# Minibinder design against a Bacteroidales alpha/beta fold hydrolase

Target, an alpha/beta fold hydrolase from Bacteroidales: MLKSVPFHSSSVHFDDLGSGKVIVLLHGYLETMEIWSGFAPELAKTYRVITIDIPGHGKSGKVADTHDMDLMADAVNTVLTFLRIEKCFLVGHSMGGYVSLAFMSKYRYKLLGICLFHATPFADSEEKKANRDREIALIKEGKKDILFNTNIPKGFATDNLEKLSDKVSKAREIAGHNPEDGIIALLEGMKARPDRQNLLKETGLPVLFIIGKKDNYIPFDLIYAVAQRTVTGEILSLENSGHMGFKEEPEMCLNTLNSFVYHL

Starting binder: MLVKLSEELIEDLIRLARRLGRRPPERGRAFVFYDADTGRIYGIYLKNLGRDGGLSHDEVMEAARSAFRRRRAAR

Predicted complex (target, then binder):
Amino acid sequence: MLKSVPFHSSSVHFDDLGSGKVIVLLHGYLETMEIWSGFAPELAKTYRVITIDIPGHGKSGKVADTHDMDLMADAVNTVLTFLRIEKCFLVGHSMGGYVSLAFMSKYRYKLLGICLFHATPFADSEEKKANRDREIALIKEGKKDILFNTNIPKGFATDNLEKLSDKVSKAREIAGHNPEDGIIALLEGMKARPDRQNLLKETGLPVLFIIGKKDNYIPFDLIYAVAQRTVTGEILSLENSGHMGFKEEPEMCLNTLNSFVYHL
Amino acid sequence: MLVKLSEELIEDLIRLARRLGRRPPERGRAFVFYDADTGRIYGIYLKNLGRDGGLSHDEVMEAARSAFRRRRAAR
């Protein structure tokens, strides 16, 4: 049943499925908790699965001009506190990985571990910051369809676009469920985030990296090197996925997550 | 398409690691997802992949391809 909890001037919406050890799924930029449809119910056969609309996306409203990753981590903590959850395994897709790392910085004692699902610990380069400013400008000019039409297909491996066209279309539809002011607040928040490489290296918590070999956003060698330097890091390499492994190769992601969390 | 962990492939990886002076993968903490009919690899999960003396991603891919070529030749 979809639920909500007050957070600043708005609310954070979430869903709560299954029972057992708690897995929290955090969606990425231009997504909502709906992106986990088909994936979350399968995990919920074994675990208690919490899906959250990050403030500024889906049904969770804007609460500040800048939704920095620490503030988004506070939103996640608000949901956990409301549910009286003391420990969880946090799975962050892309931007949700940035939120997961901020959560690890502030609320480490609530974590069994994290999964970086197509996510990096880097701060934005100057080029990436400039690109986020261009995206903000497109939205303010009423051109958000250009943003969605560029970003959404790019999330999939090029080889998968035709055979997964239904999933690409659904992801495009989901992007449209996000309010423009919330998208802008999260673009500002992502732009402002600190580098978290040392936090990740020194964490001591279990970390699973899910890496798409055909990811058009994250070069394989770059994130592979990060995972190599993470003392507690373990890697699932998806040979035929881009940035959307839970849609492109869901069975491998589910099997690995199920096994990884079981041993925590 | 059937993606399945193979005990035989894990054994091949252990033997390769020892031959190369590498740290062998641990059973139960190593999964290779592949199509048993074609040998195409779909995913690799190894705890020490590319670090602490473990096999590199490229070494795992080549070992898996070599194992399937040997099976095909033996038929």

All structures and binding effects here were computed, and confirming them would take experiments.

## The third strand and its surroundings

The first mutant had leucine in place of Ile44, in the binder's third strand. The starting design, which served as the current lead, had no reliable pose on the target, so Ile44 had no assignable contacts. Given this mutation, the binder was expected to roughly equal the lead in binding. Its pose remained uncertain, and the mutation was dropped.

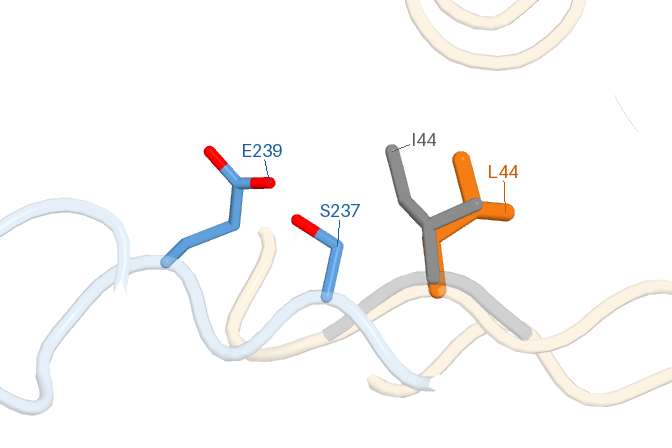
Leucine in place of Ile44 with target Ser237 and Glu239, showing the old side chain in gray, the new in orange and target residues in blue. The close-ups each come from a single predicted structure, whose polar contacts are dashed; the text follows the consensus of the predictions, so the two can differ.

Next came leucine in place of Tyr42 and phenylalanine in place of Gly43, both in that strand, with threonine in place of loop residue Gly50. None of the original residues had a known partner. The combination was predicted to be unfavorable for binding. There was still no trustworthy pose to explain the result, and no single mutation could be blamed.

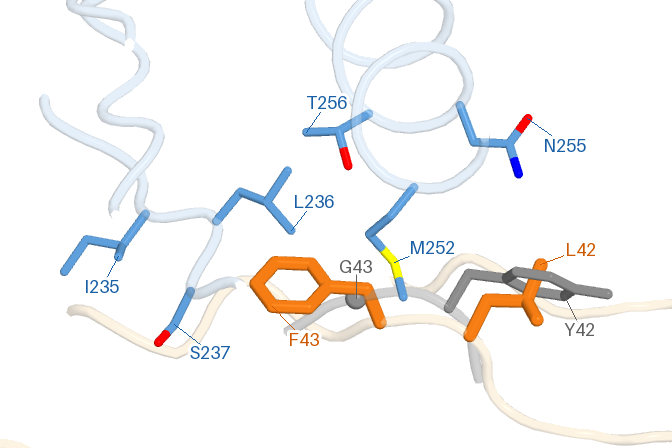
Leucine in place of Tyr42 and phenylalanine in place of Gly43, with the old binder laid onto the new pose near target Leu236, Ser237 and Met252.

Phenylalanine was then tried in place of Ile41, a loop residue just before the strand, again without known contacts. The computed verdict was an equivalent binder. The aromatic ring did not settle the pose, and the starting design remained the lead.

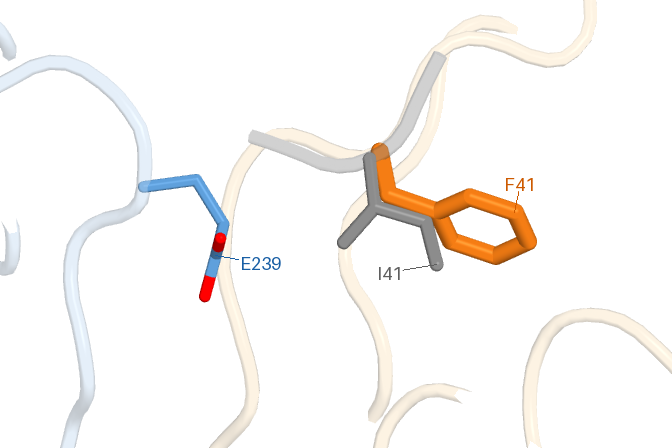
Phenylalanine in place of Ile41, with target Glu239.

Another mutant carried lysine in place of His57, in the second helix, whose position against the target was equally unclear. It was expected to bind about as well as the current lead. The longer, positively charged side chain yielded no dependable pose and was not kept.

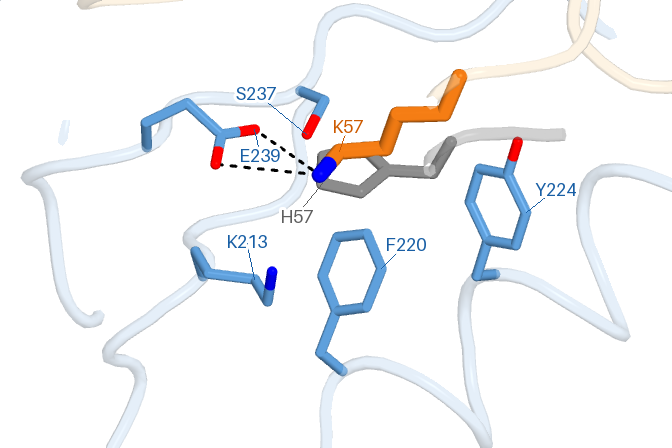
Lysine in place of His57, with target Lys213, Phe220, Tyr224 and Glu239.

Leucine in place of Tyr42, a residue with no established contacts, was then tested alone. This mutation was predicted to be strongly favorable for binding, and the mutant became the current lead. A defined pose emerged, in which Leu42 formed a backbone-to-backbone hydrogen bond with target Glu239 and rested its side chain on target Met252. More broadly, the binder's third strand paired with the target strand that runs from Glu234 to Leu238.

Tyrosine can make the same backbone bond, so the likely difference was fit: a smaller, nonpolar side chain may have suited Met252 and let the strands approach. The earlier triple mutant had also contained Leu42, which suggested that Phe43, Thr50 or both had cancelled its benefit.

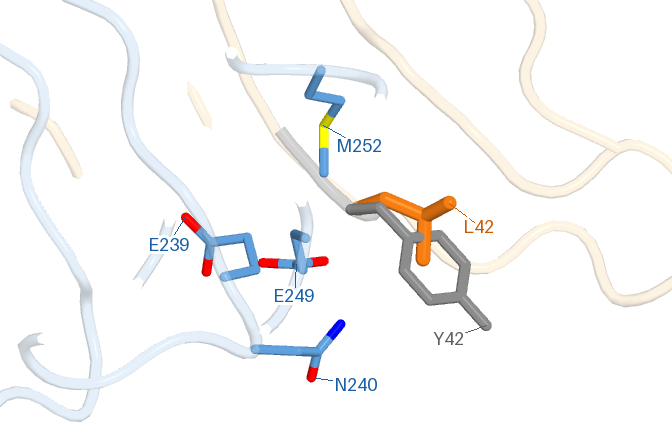
Leucine in place of Tyr42, with target Glu239, Asn240, Glu249 and Met252.

The following mutant had isoleucine in place of Leu42, at this contact with target Glu239 and Met252. The predicted verdict was an impaired binder, so leucine stayed. Ile42 kept both interactions, and the backbone of binder Ile44 even gained a hydrogen bond to target Ser237. The contacts therefore did not explain the loss, though isoleucine branches closer to the backbone and may have fitted less comfortably.

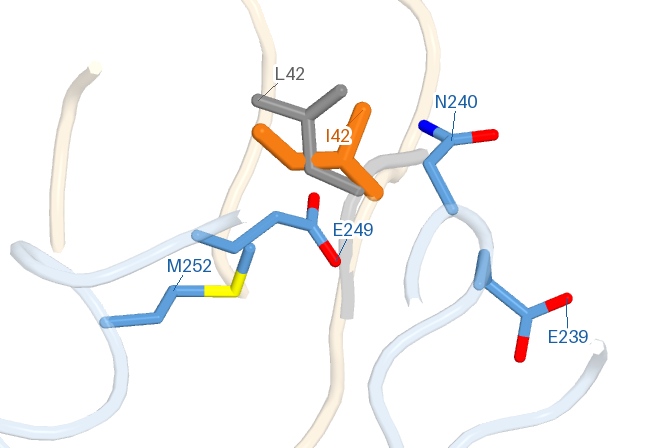
Isoleucine in place of Leu42, with target Glu239 and Met252.

## The side chains facing Glu234 and Leu236

Binder Tyr45, farther along the third strand, hydrogen-bonded to target Glu234 and packed against Glu234, Leu236 and Thr256. Given phenylalanine in place of Tyr45, the mutant was expected to fall short of the current lead in binding. The ring kept its packing partners and added target Leu208 and Ile235. Elsewhere, binder Asn48 gained a backbone bond with target Gly233, and binder Arg51 met target Val231. The bond to Glu234 was gone, however, suggesting that the tyrosine hydroxyl was worth more than these additions.

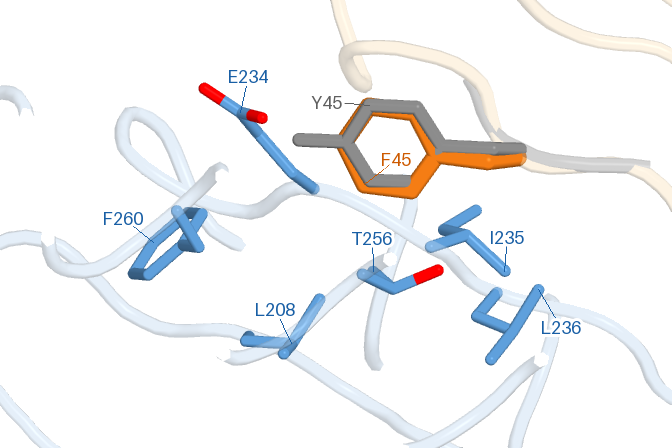
Phenylalanine in place of Tyr45, with target Leu208, Glu234, Ile235, Leu236 and Thr256.

A triple mutant combined serine in place of Phe33, lysine in place of Ile41 and tryptophan in place of Tyr45. Phe33, in the second strand, had lain against target Leu236 and Met252, Ile41 had grazed target Glu239 and Asn240, and Tyr45 had bonded to Glu234. The set was predicted to be strongly unfavorable for binding, and no reliable pose survived. Lost hydrophobic packing, an added charge or a bulkier ring could each have contributed.

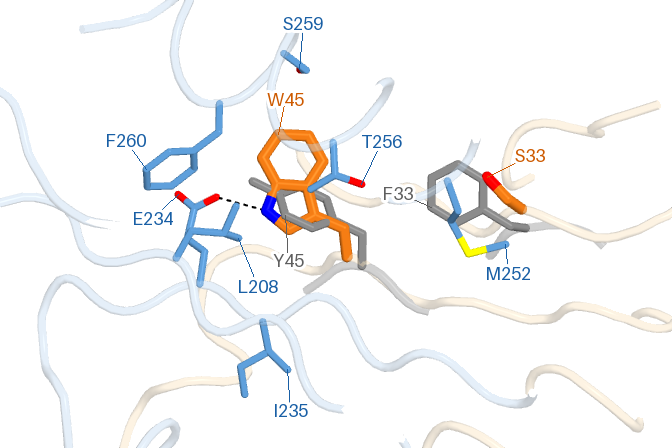
Tryptophan in place of Tyr45 and serine in place of Phe33, with target Glu234, Ile235, Met252 and Thr256.

Lysine in place of Phe33 was tested alone, altering only the side chain that covered target Leu236 and Met252. The computed verdict was a severely impaired binder, again without a dependable pose. Those two target side chains are nonpolar, and exchanging a broad ring for a charged group that prefers water probably left them poorly covered.

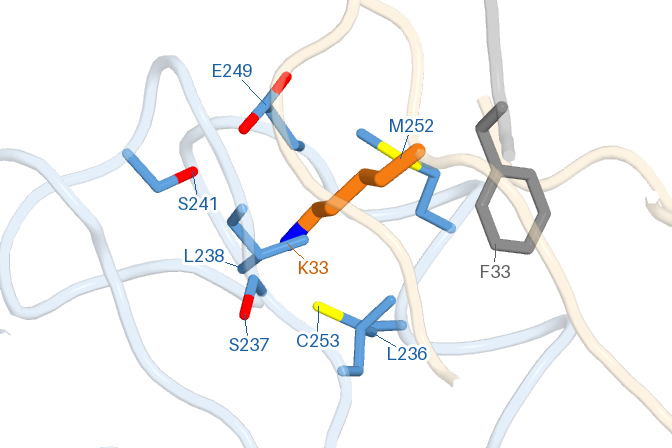
Lysine in place of Phe33, laid onto the earlier design's pose, with target Leu236, Leu238 and Met252.

## The second helix and the flanks of the strand

Binder Val60, in the second helix, only brushed target Tyr224. Given glycine in place of Val60, the mutant was expected to fall far short of the current lead in binding. Gly60 made no lasting contact. Binder Leu46 lost its backbone pairing with target Ile235, and binder Leu55 lost its backbone bond to target Gln228. Binder Gly50 and Arg51 instead found new contacts with Gln228, and Arg51 also bonded to the backbone of target Val231. Glycine tends to destabilize helices, so valine may have been supporting the binder's own shape.

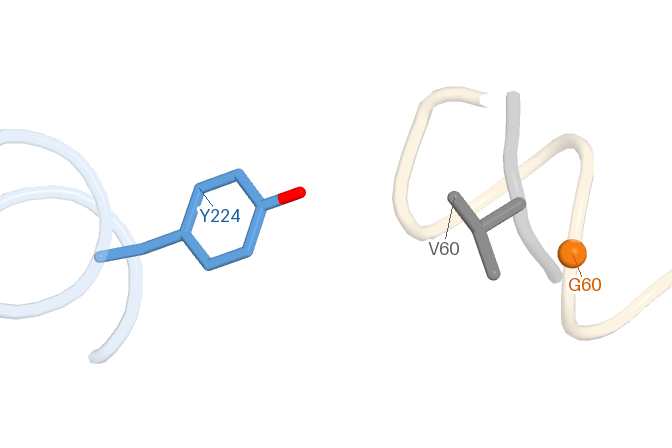
Glycine in place of Val60, with target Tyr224.

Threonine in place of Ile41 altered the loop residue that lightly touched target Glu239 and Asn240. It was predicted to be strongly unfavorable for binding. Thr41 still grazed Glu239, but the backbone bond to target Gln228 passed from binder Leu55 to Gly50, while binder Phe31 and Tyr45 picked up target Ser259 and Leu208, respectively. The local contacts hardly explained so large a loss. Nonpolar bulk here may have helped hold the binder together, which would fit the earlier tolerance of phenylalanine, although that test lacked a defined pose.

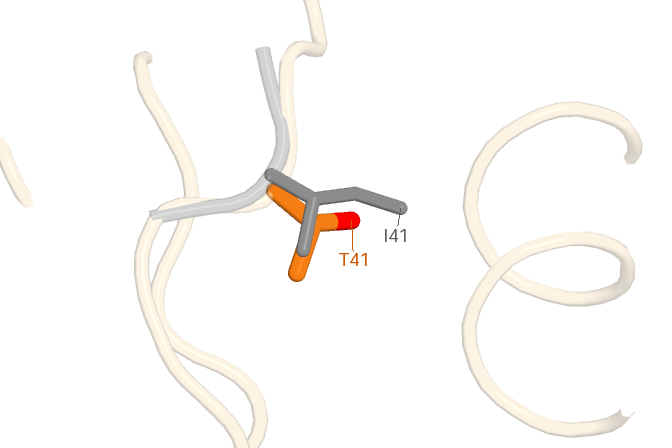
Threonine in place of Ile41, with no target residue near enough to draw.

The next mutant had phenylalanine in place of Tyr45, asparagine in place of Arg51 and isoleucine in place of Ser56. Tyr45 had bonded to target Glu234. In the loop after the strand, Arg51 had shared a backbone bond with target Gln228, and Ser56 had skimmed target Tyr224 and Gln228. The predicted verdict was a much poorer binder, with no reliable pose. Phe45 alone had been less damaging, so one or both loop mutations probably added to the harm.

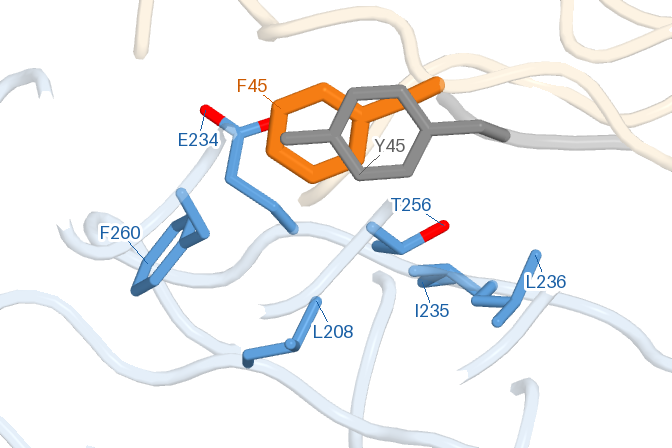
Phenylalanine in place of Tyr45, with target Glu234, Leu236 and Thr256.

Another combination put leucine in place of Phe33, lysine in place of Leu42 and histidine in place of Ser56. Phe33 and Leu42 had both packed on target Met252, whereas Ser56 had made only glancing contacts. Given these mutations, the binder was expected to bind far less well than the current lead, and its pose became uncertain. Shrinking one partner of Met252 while charging the other was a plausible cause, but the effects could not be separated.

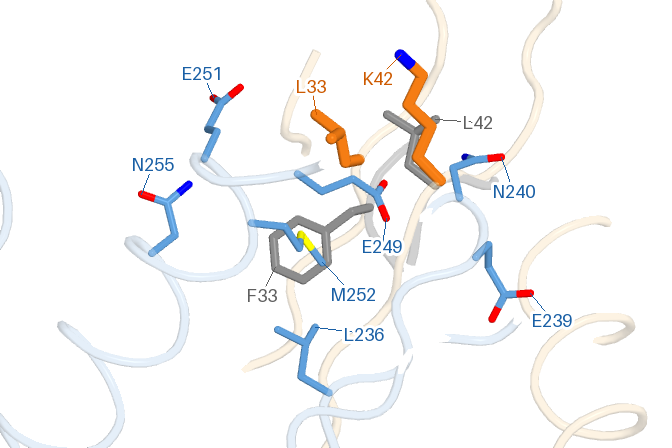
Lysine in place of Leu42 and leucine in place of Phe33, with target Leu236, Glu239 and Met252.

Threonine in place of Ile44, tyrosine in place of Lys47 and valine in place of His57 were then tried together. Ile44 had paired its backbone with target Ser237, and Lys47 had lain against target Glu234. His57 had packed on target Lys213, Phe220 and Tyr224 while hydrogen-bonding to Glu239. The set was predicted to be highly unfavorable for binding and gave no trustworthy pose. Valine cannot make histidine's side-chain bond, and tyrosine removed a positive charge beside a glutamate, but no individual cause was isolated.

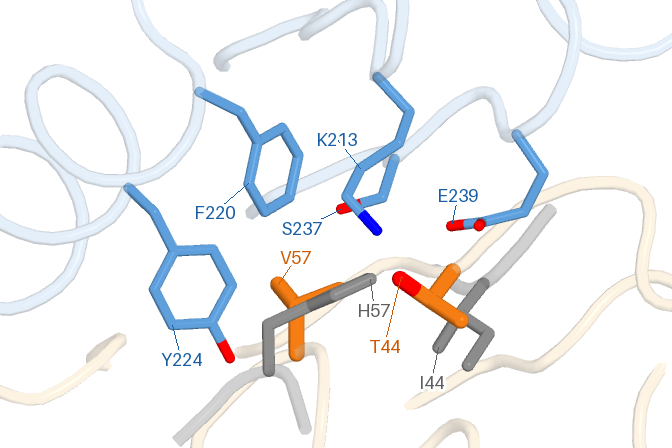
Valine in place of His57 and threonine in place of Ile44, laid onto the earlier design's pose, with target Phe220, Tyr224, Ser237 and Glu239.

## The loop beside Gln228 and the periphery

Proline in place of Gly54 changed a binder loop residue that made only faint contact with target Gln228. The computed verdict was an improved binder, and this mutant became the current lead, retaining Leu42. Pro54 packed on Gln228. Binder Leu46 gained contact with target Tyr224, binder Arg51 met target Val231, and the Ile44 backbone added a bond to target Ser237, while binder Leu2 left target Glu251. Proline restricts the backbone, so it may have steadied the loop as well as supplying a packing surface that glycine lacked.

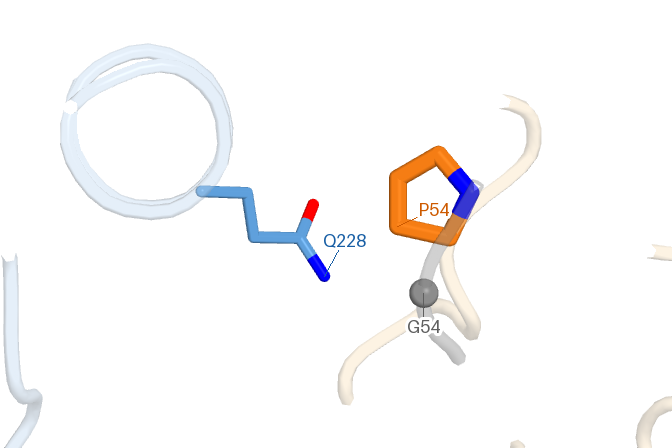
Proline in place of Gly54, with target Gln228.

A further mutant had asparagine in place of Arg27, asparagine in place of Gly53 and tyrosine in place of Phe68. The first two lay in loops and the third in the second helix, and none had a persistent target contact. Given these mutations, the binder was expected to surpass the current lead in binding, and all three were kept. The new residues also made no lasting contact, so the interface offered no direct explanation. An effect on the binder's own fold was possible, but no single mutation could be credited.

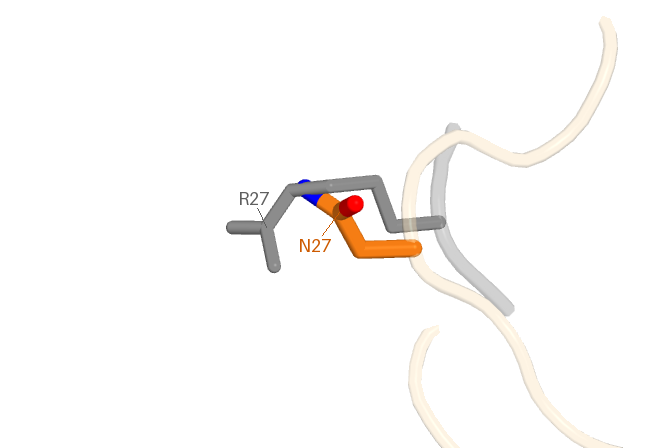
Asparagine in place of Arg27, with no target residue near enough to draw.

## What the target wanted from a binder

The best design overall carried Asn27, Leu42, Asn53, Pro54 and Tyr68. It had a confidently modelled interface and was predicted to bind far better than the starting design.

Final binder: MLVKLSEELIEDLIRLARRLGRRPPENGRAFVFYDADTGRILGIYLKNLGRDNPLSHDEVMEAARSAYRRRRAAR

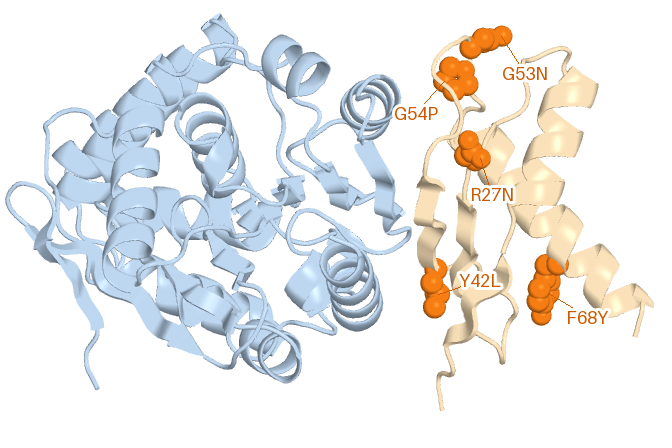
The whole final complex, with the target in pale blue, the binder in pale orange and side chains that differ from the start as orange spheres.

The predictions favored an interface built on strand pairing, with the backbones of binder Leu42, Ile44 and Leu46 bonded to target Glu239, Ser237 and Ile235, respectively. Beside that pairing, target Leu236 and Met252 were best served by nonpolar cover: phenylalanine at binder position 33, and leucine rather than tyrosine or isoleucine at 42. Target Glu234 suited polar partners, taking a hydrogen bond from binder Tyr45 and a salt bridge from binder Lys47.

Along the target's helix, the predictions favored proline at binder position 54 against Gln228, with the Leu55 backbone bonded to the same residue and Arg51 resting on nearby Val231. Binder His57 lay against target Lys213, Phe220 and Tyr224 and bonded to Glu239, on which binder Met61 also packed, though neither was mutated alone in a defined pose.

The predictions argued against lysine at binder position 33, removing the hydroxyl at 45, threonine at 41 and glycine at 60. Ile41 and Val60 had scarcely met the target, so even lightly contacting residues deserved care, probably because they supported the shape that the binder presented.